# Fitting a minibinder to a Butyrivibrio phosphoesterase

Charged side chains, exposed backbone and a few greasy patches share this protein surface. A binder has to cover the grease while repaying the polar groups for the water they lose. The target is a calcineurin-like phosphoesterase superfamily protein from an unclassified Butyrivibrio, possibly just one domain of it.

Target sequence: MIYYIADCHFYHSALNEKMDKRGFSSCEEMNEYMIEKWNSKVTNADRVVILGDLSLGTVEQTNDLIHRLKGKLCLIVGNHDKYLSKPGFDLDRFEWIDNYREIVDSQKKVICCHYPMPFYEGQYRKRHNGDPKTYMMYGHVHETRDEQLMQKIIGLIRETPYFPIGSEHESTIPCNMINCFCKRSDYTPLSLFEWMHLNE

The starting binder, 86 residues long: MDLRERVEAAVVAFFEKKGLDPDNVDWDIEYMTDLDNGDVEFTVYYNLGLLLGDDEVVSSSPDNAEYKLIVRVSGDDIEITEYKLR

The predicted pose of the binder on its target:
Amino acid sequence: MIYYIADCHFYHSALNEKMDKRGFSSCEEMNEYMIEKWNSKVTNADRVVILGDLSLGTVEQTNDLIHRLKGKLCLIVGNHDKYLSKPGFDLDRFEWIDNYREIVDSQKKVICCHYPMPFYEGQYRKRHNGDPKTYMMYGHVHETRDEQLMQKIIGLIRETPYFPIGSEHESTIPCNMINCFCKRSDYTPLSLFEWMHLNE
Amino acid sequence: MDLRERVEAAVVAFFEKKGLDPDNVDWDIEYMTDLDNGDVEFTVYYNLGLLLGDDEVVSSSPDNAEYKLIVRVSGDDIEITEYKLR
Repeated sequence: MIYYIADCHFYHSALNEKMDKRGFSSCEEMNEYMIEKWNSKVTNADRVVILGDLSLGTVEQTNDLIHRLKGKLCLIVGNHDKYLSKPGFDLDRFEWIDNYREIVDSQKKVICCHYPMPFYEGQYRKRHNGDPKTYMMYGHVHETRDEQLMQKIIGLIRETPYFPIGSEHESTIPCNMINCFCKRSDYTPLSLFEWMHLNE
Repeated sequence: MDLRERVEAAVVAFFEKKGLDPDNVDWDIEYMTDLDNGDVEFTVYYNLGLLLGDDEVVSSSPDNAEYKLIVRVSGDDIEITEYKLR
């Protein structure tokens, strides 16, 4: 199974209290809760695509973390993943590390980037029944004003008419973006299907 | 059926003759060109990346496509020519 999660920010005390207001009594409590939620869902046969901002910890703290987390780890680099460039970090724990990736999941394409991309490769491609063939998975904006603005932008794109090449029939622009911010899933990595249906 | 619907139906039939489910082929109509003789040509790029196992790296960009179809529409007739790309 492939799971997706973004913006865990392990070892980030200020994020818990002020930025995300996650409600944990300490950074240690936050870290342990998030590890438990991850390991209750993920087996070592599974893959987790981390859409960036995994840890604000030291190299030693982050090395310990990535060996405690179950699964085959795949990392899309976020703006806070500073441990990646430091001596002694265990890069080999990851199956791959990239800034951008297009992957297959359940015969669909998943565009993986830390930053939201409202126009992405394969955006207009549909199955015969009209279902999307491509999803854009992102993080970075958490549940801030910028995420609220992103949802308005998505709405605007979805209301925009156009004529597909060679068509006499008007359609609207598809936009199938998913914010994988960890707080939305109660700090649990979720499958593409679970992310697609998260609030249903 | 409009022109796009006719071309899509022809491409679907092309994939089915190859034993491929069109929903599992990564394809789209990328260009439409009017020819001087009144014919219309559609350019379709496709790859078989969606048939790979989960988490395989896939490029769906036209610049990285495995195959190109030229779909020529001449009145009621539709002809498909395939080119293998690398």

Every structure here is computed, and every verdict on binding is a prediction from the modelled interface, not a measurement. Each candidate makes substitutions in the incumbent, the best binder so far, and is compared with it.

## I to L at position 29

Problem: Can leucine replace isoleucine in the first strand?

Solution: The candidate comes out behind in the prediction. Both isomers rest against target I165, but binder N24 and D54 lose hydrogen bonds to target R127 and S106. The different branching may shift the fit.

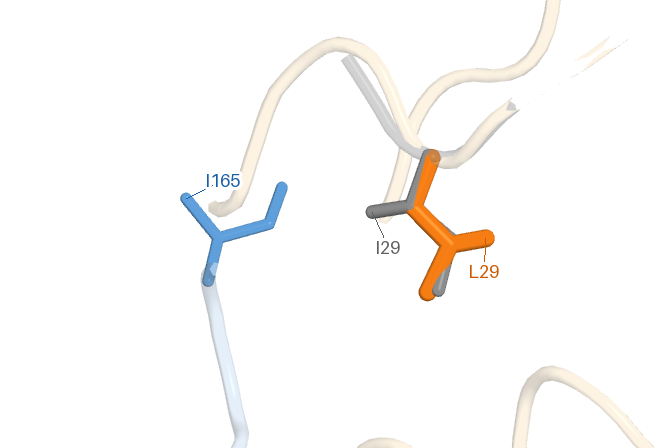
I to L at position 29 beside target I165, with the old side chain gray, the new one orange and target residues blue. The close-ups each come from a single predicted structure, whose polar contacts are dashed; the text goes by what most predictions agree on, which may be fewer bonds.

## V to I at position 25

Problem: What does an extra carbon do in this loop?

Solution: Computed binding goes down. The backbone hydrogen bond to target K133 survives, while target R125 switches its salt bridge from binder E30 to D28. The contacts offer no clear cause.

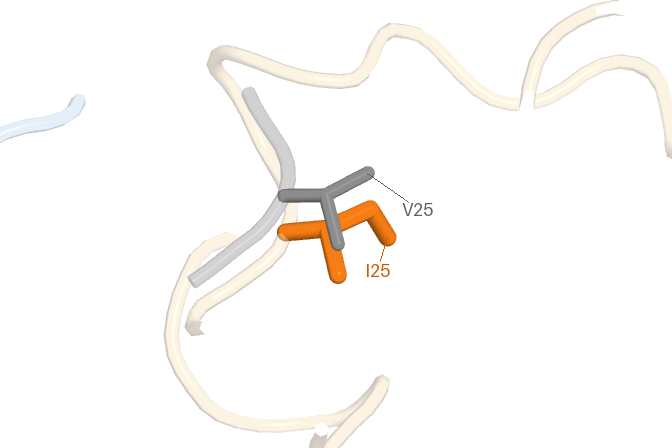
V to I at position 25.

## G to P at position 53

Problem: How does a stiffer loop residue fare?

Solution: It brings a predicted gain, and P53 joins the incumbent. Either residue only grazes target V104, but binder L50, D55 and V58 now reach target Q107, W96 and K109, respectively. Proline probably helps by shaping the loop.

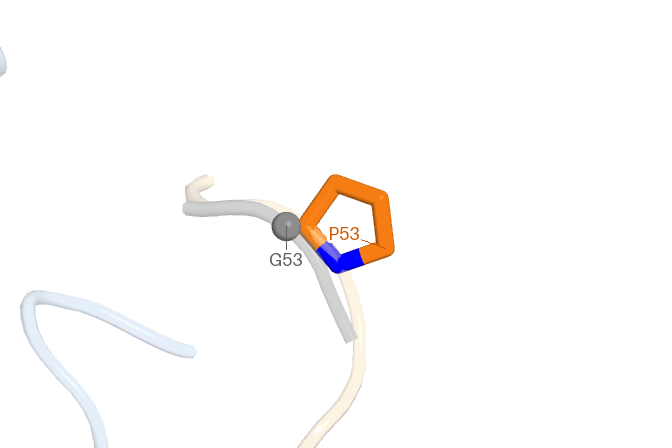
G to P at position 53.

## L to I at position 50

Problem: Are these isomers interchangeable in the loop?

Solution: The modelled interaction gets much weaker. Leucine lies against target Q107, K108 and K109, whereas isoleucine leaves them and merely brushes V104. Branching nearer the backbone seems to suit those long side chains poorly.

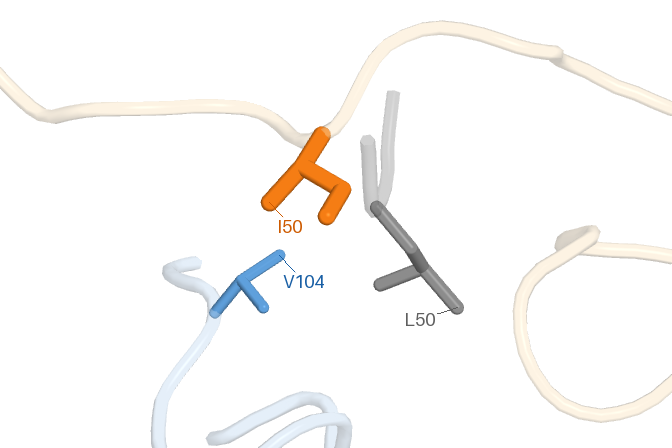
L to I at position 50, with target V104.

## T to E at position 33, D to G at position 55

Problem: What if an acid moves from loop to strand?

Solution: The pair is predicted to bind worse. Position 33 has no lasting target contact either way. Position 55 loses its salt bridge to target R47 and hydrogen bonds to W96 and V104. This candidate cannot separate the substitutions' effects.

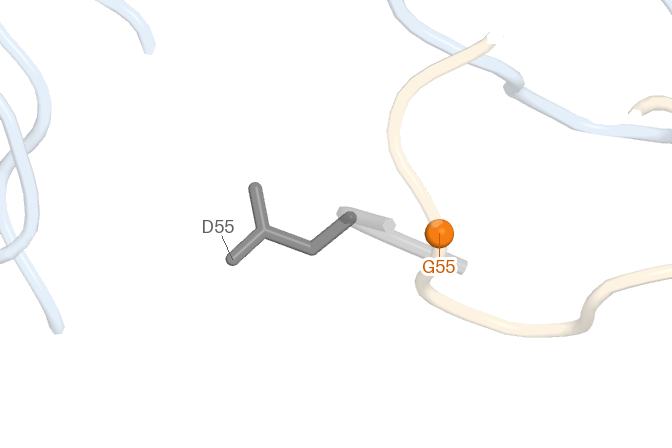
D to G at position 55.

## D to G at position 55

Problem: What does glycine do alone?

Solution: It comes out ahead in the prediction and is kept. Contacts with target R47 and W96 go, but this time the backbone hydrogen bond to V104 holds, and binder V58 gains target I103. The salt bridge looks dispensable, and the previous loss probably involves E33, alone or in combination.

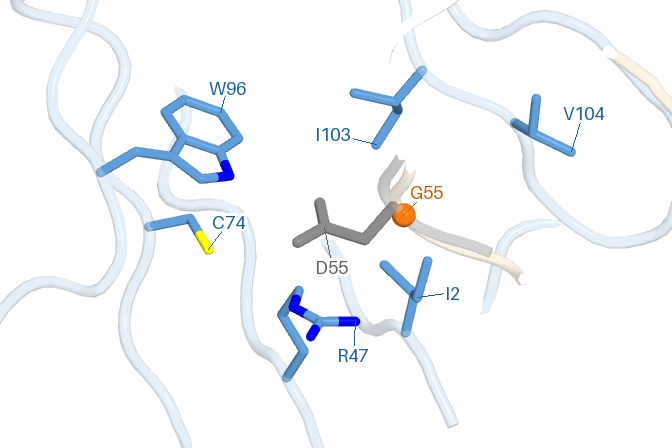
D to G at position 55, with target R47, W96, V104 and their neighbors.

## D to S at position 2, L to Q at position 3

Problem: How do neutral polar residues fare at the N-terminus?

Solution: The predicted loss is large, and the model cannot place the binder reliably. In the incumbent, D2 hydrogen-bonds to target S167 and the E168 backbone, while L3 skims G166. Either substitution could be responsible.

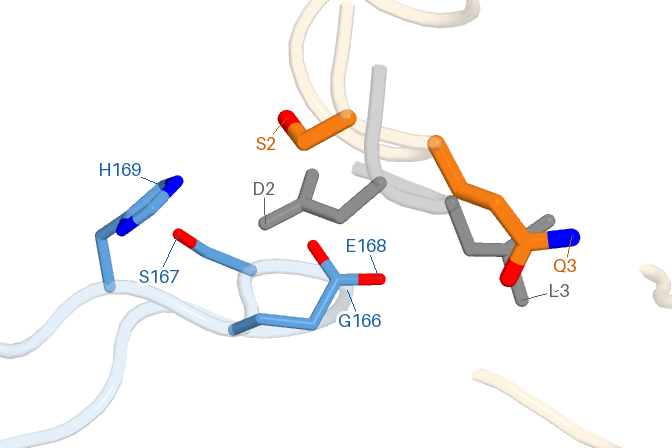
D to S at position 2 and L to Q at position 3, with target G166 through H169.

## N to L at position 24, G to A at position 49

Problem: What comes of making these loops greasier?

Solution: Computed binding goes up, and both substitutions carry forward. L24 gives up asparagine's hydrogen bond to target R127 but still leans on Q107. A49, like glycine, hardly meets target V104, though binder L52 now settles against it and L50 reaches target K133. Better nonpolar packing may explain the gain, but neither substitution can claim it alone.

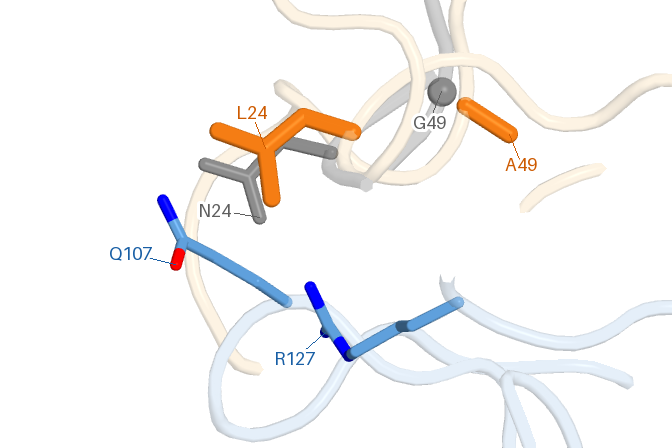
N to L at position 24 and G to A at position 49, with target Q107 and R127.

## R to E at position 4

Problem: What does reversing a charge in the first helix do?

Solution: The candidate falls far behind in the prediction, with no dependable placement. The incumbent's arginine lies along target P164 through S167, hydrogen-bonding to the I165 backbone. An acid may be unwelcome near backbone carbonyls and target E168.

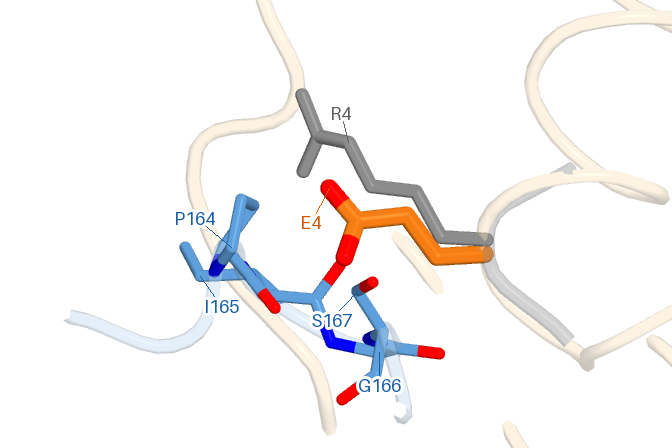
R to E at position 4, with target P164 through S167.

## V to S at position 25

Problem: Does a small polar residue suit this loop?

Solution: Computed binding drops sharply. The backbone bond to target K133 persists, but the binder shifts, and its D26 and L50 lose packing against target R125 and Q107. Since isoleucine also trails, valine's shape may help set the loop.

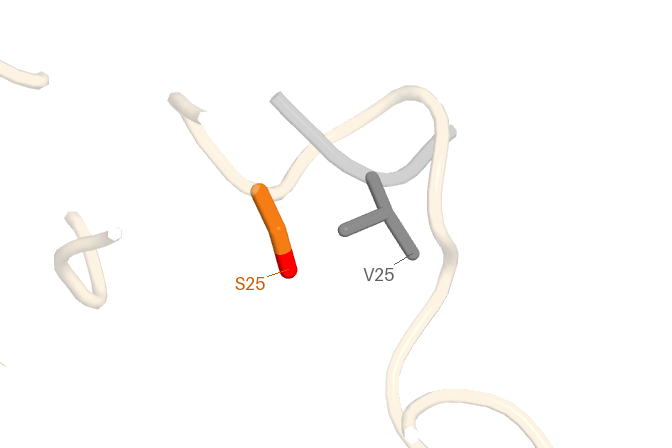
V to S at position 25.

## D to L at position 2

Problem: Can a hydrocarbon stand in for this acid?

Solution: The modelled interaction gets weaker. Leucine touches target H169, but its side chain cannot make aspartate's hydrogen bonds to S167 and E168. Binder R4 and M32 also lose packing against target I165, suggesting that those bonds steady the region.

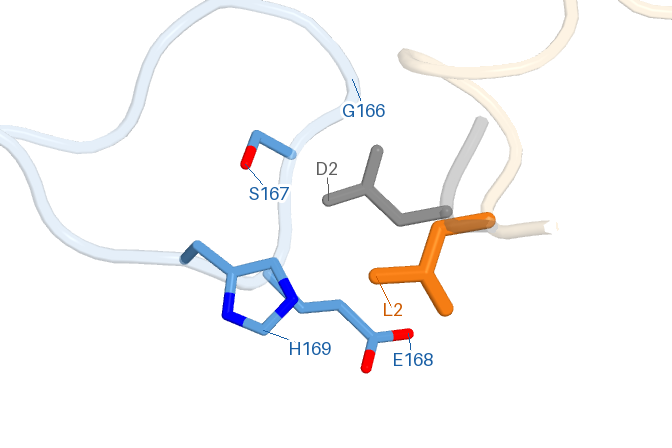
D to L at position 2, with target G166 through H169.

## R to A at position 4

Problem: What happens when arginine is trimmed to a methyl?

Solution: Predicted binding is about level, so the incumbent stays. Alanine loses target P164 and I165 but keeps its packing on G166 and S167 and its backbone bond to G166. That close approach apparently matters more than positive charge.

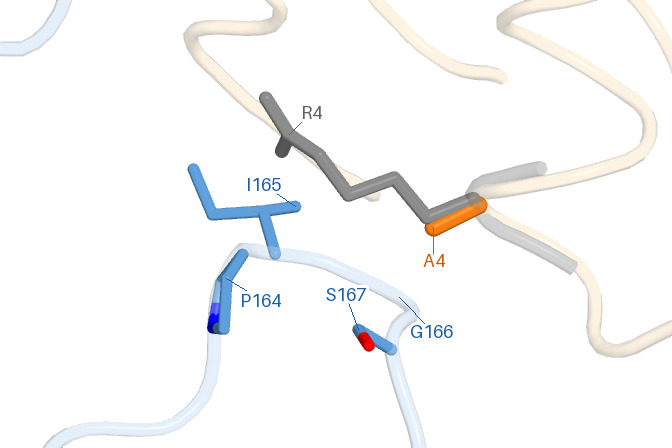
R to A at position 4, with target P164 through S167.

## Y to F at position 31

Problem: Does this strand's hydroxyl matter?

Solution: The prediction hardly moves, and tyrosine stays. Both rings only brush target I165, so the hydroxyl seems to add little.

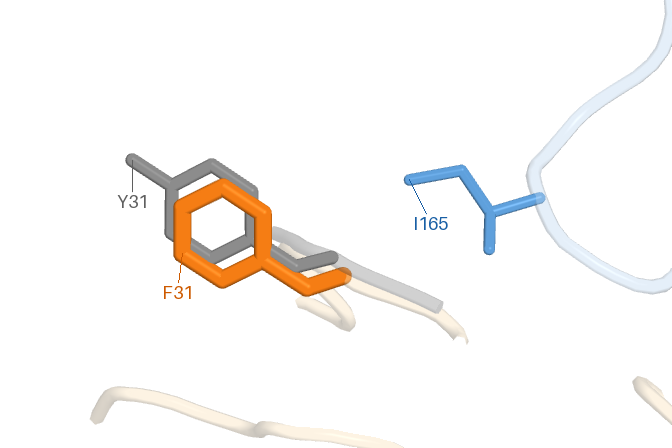
Y to F at position 31, with target I165.

## G to D at position 55

Problem: How does aspartate fare in the current incumbent?

Solution: It is a predicted tie, leaving glycine in place. The salt bridge to target R47 returns and the backbone bond to V104 remains. An exposed ion pair may barely repay the water it displaces, and glycine's earlier edge appears to depend on context.

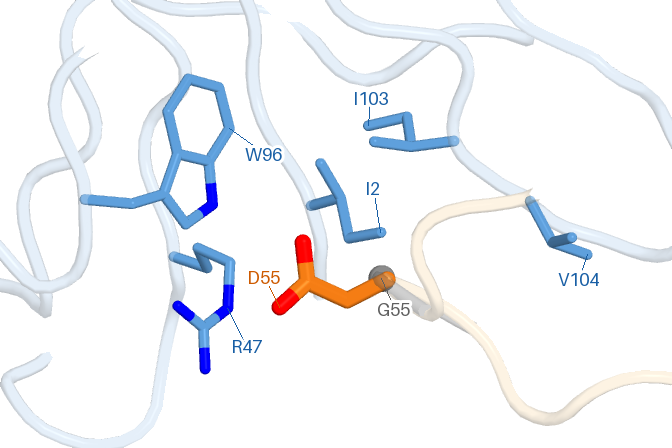
G to D at position 55, with target R47, V104 and their neighbors.

## I to T at position 29

Problem: Can a smaller, polar residue with similar branching serve?

Solution: It is predicted to bind much worse. Threonine scarcely reaches target I165, and binder F42 loses both I165 and G166. Together with the leucine result, this suggests a cluster that needs isoleucine's shape and greasiness.

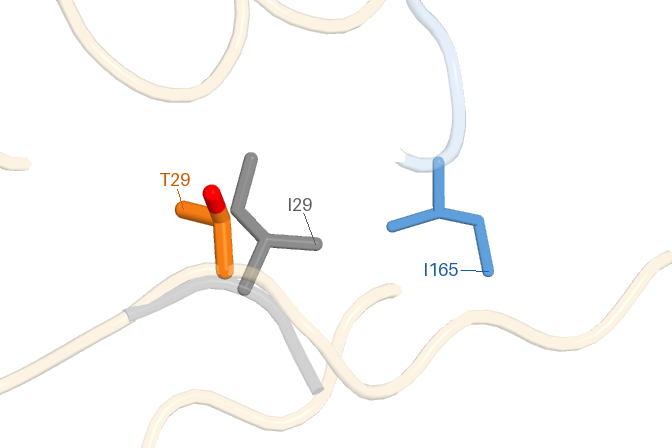
I to T at position 29, with target I165.

## D to T at position 26, E to A at position 56

Problem: What follows from removing these acids?

Solution: Computed binding falls steeply, and the binder's placement becomes uncertain. The incumbent's D26 forms salt bridges with target K109 and R125, whereas E56 bonds to target V104 through its backbone, as alanine could. Losing D26 is the likelier cause, though it is not tested alone.

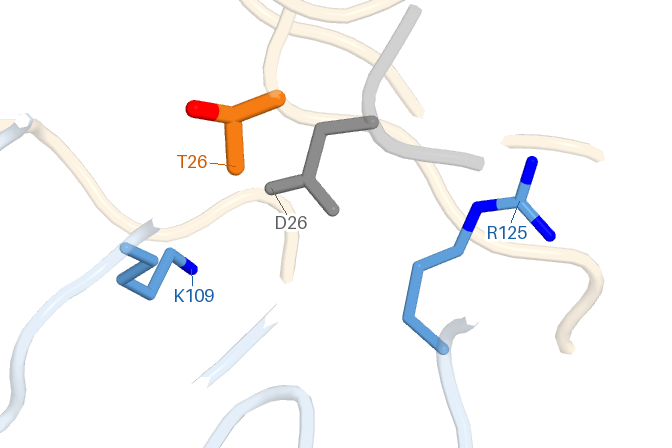
D to T at position 26, with target K109 and R125.

## R to W at position 4

Problem: How does a large aromatic fare in this helix?

Solution: The result is a large predicted loss, with no trustworthy pose. Flexible arginine and small alanine both fit beside target G166 and S167, so rigid tryptophan may crowd them.

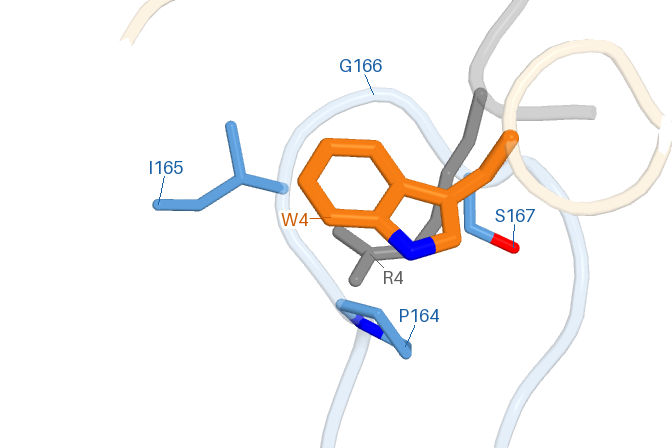
R to W at position 4, with target P164 through S167.

## D to E at position 2

Problem: Does this acid's length matter?

Solution: Computed binding is essentially unchanged, and aspartate stays. Glutamate keeps the hydrogen bonds to target S167 and E168 and adds one to H169, while binder R4 loses packing against target I165. Either carboxylate seems to serve.

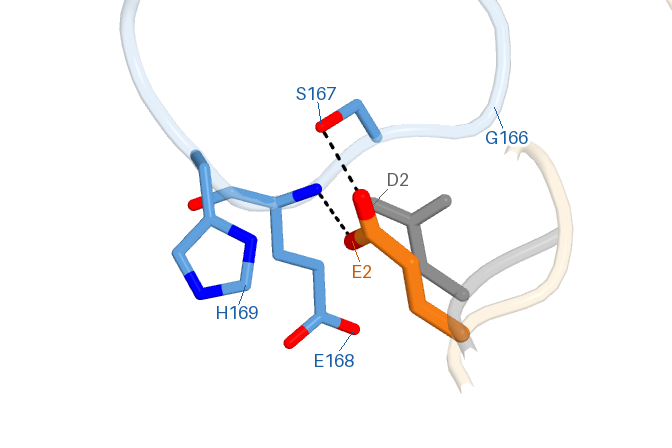
D to E at position 2, with target G166 through H169.

## What this target wants

The best design carries N to L at position 24, G to A at position 49, G to P at position 53 and D to G at position 55. It is predicted to bind far better than the start, with a confidently modelled interface.

Final sequence: MDLRERVEAAVVAFFEKKGLDPDLVDWDIEYMTDLDNGDVEFTVYYNLALLLPDGEVVSSSPDNAEYKLIVRVSGDDIEITEYKLR

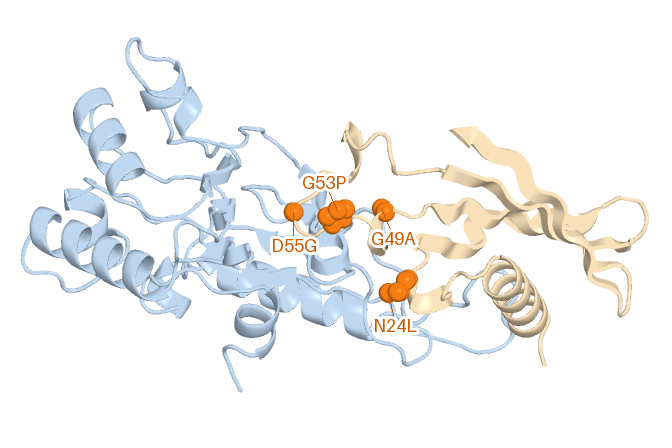
The final complex, with the target pale blue, the binder pale orange and substituted side chains as orange spheres.

At the target loop from P164 to H169, the predictions favor an acid at binder position 2, arginine or alanine at 4, and isoleucine at 29, covering target I165 alongside binder M32 and F42. Near target K109, R125 and K133, they favor valine at 25 and probably aspartate at 26.

Along target E102 to K109, they favor leucine at 50 and proline at 53, with binder residues 55, 56 and 58 pairing backbone to backbone with the target strand. L24 and A49 are supported only as a pair, and a salt bridge from position 55 is optional.

The predictions argue against glutamate or tryptophan at 4, leucine at 2, and polar replacements at 25 or 29. Even swaps between similar hydrophobic residues at 25, 29 and 50 carry a predicted cost.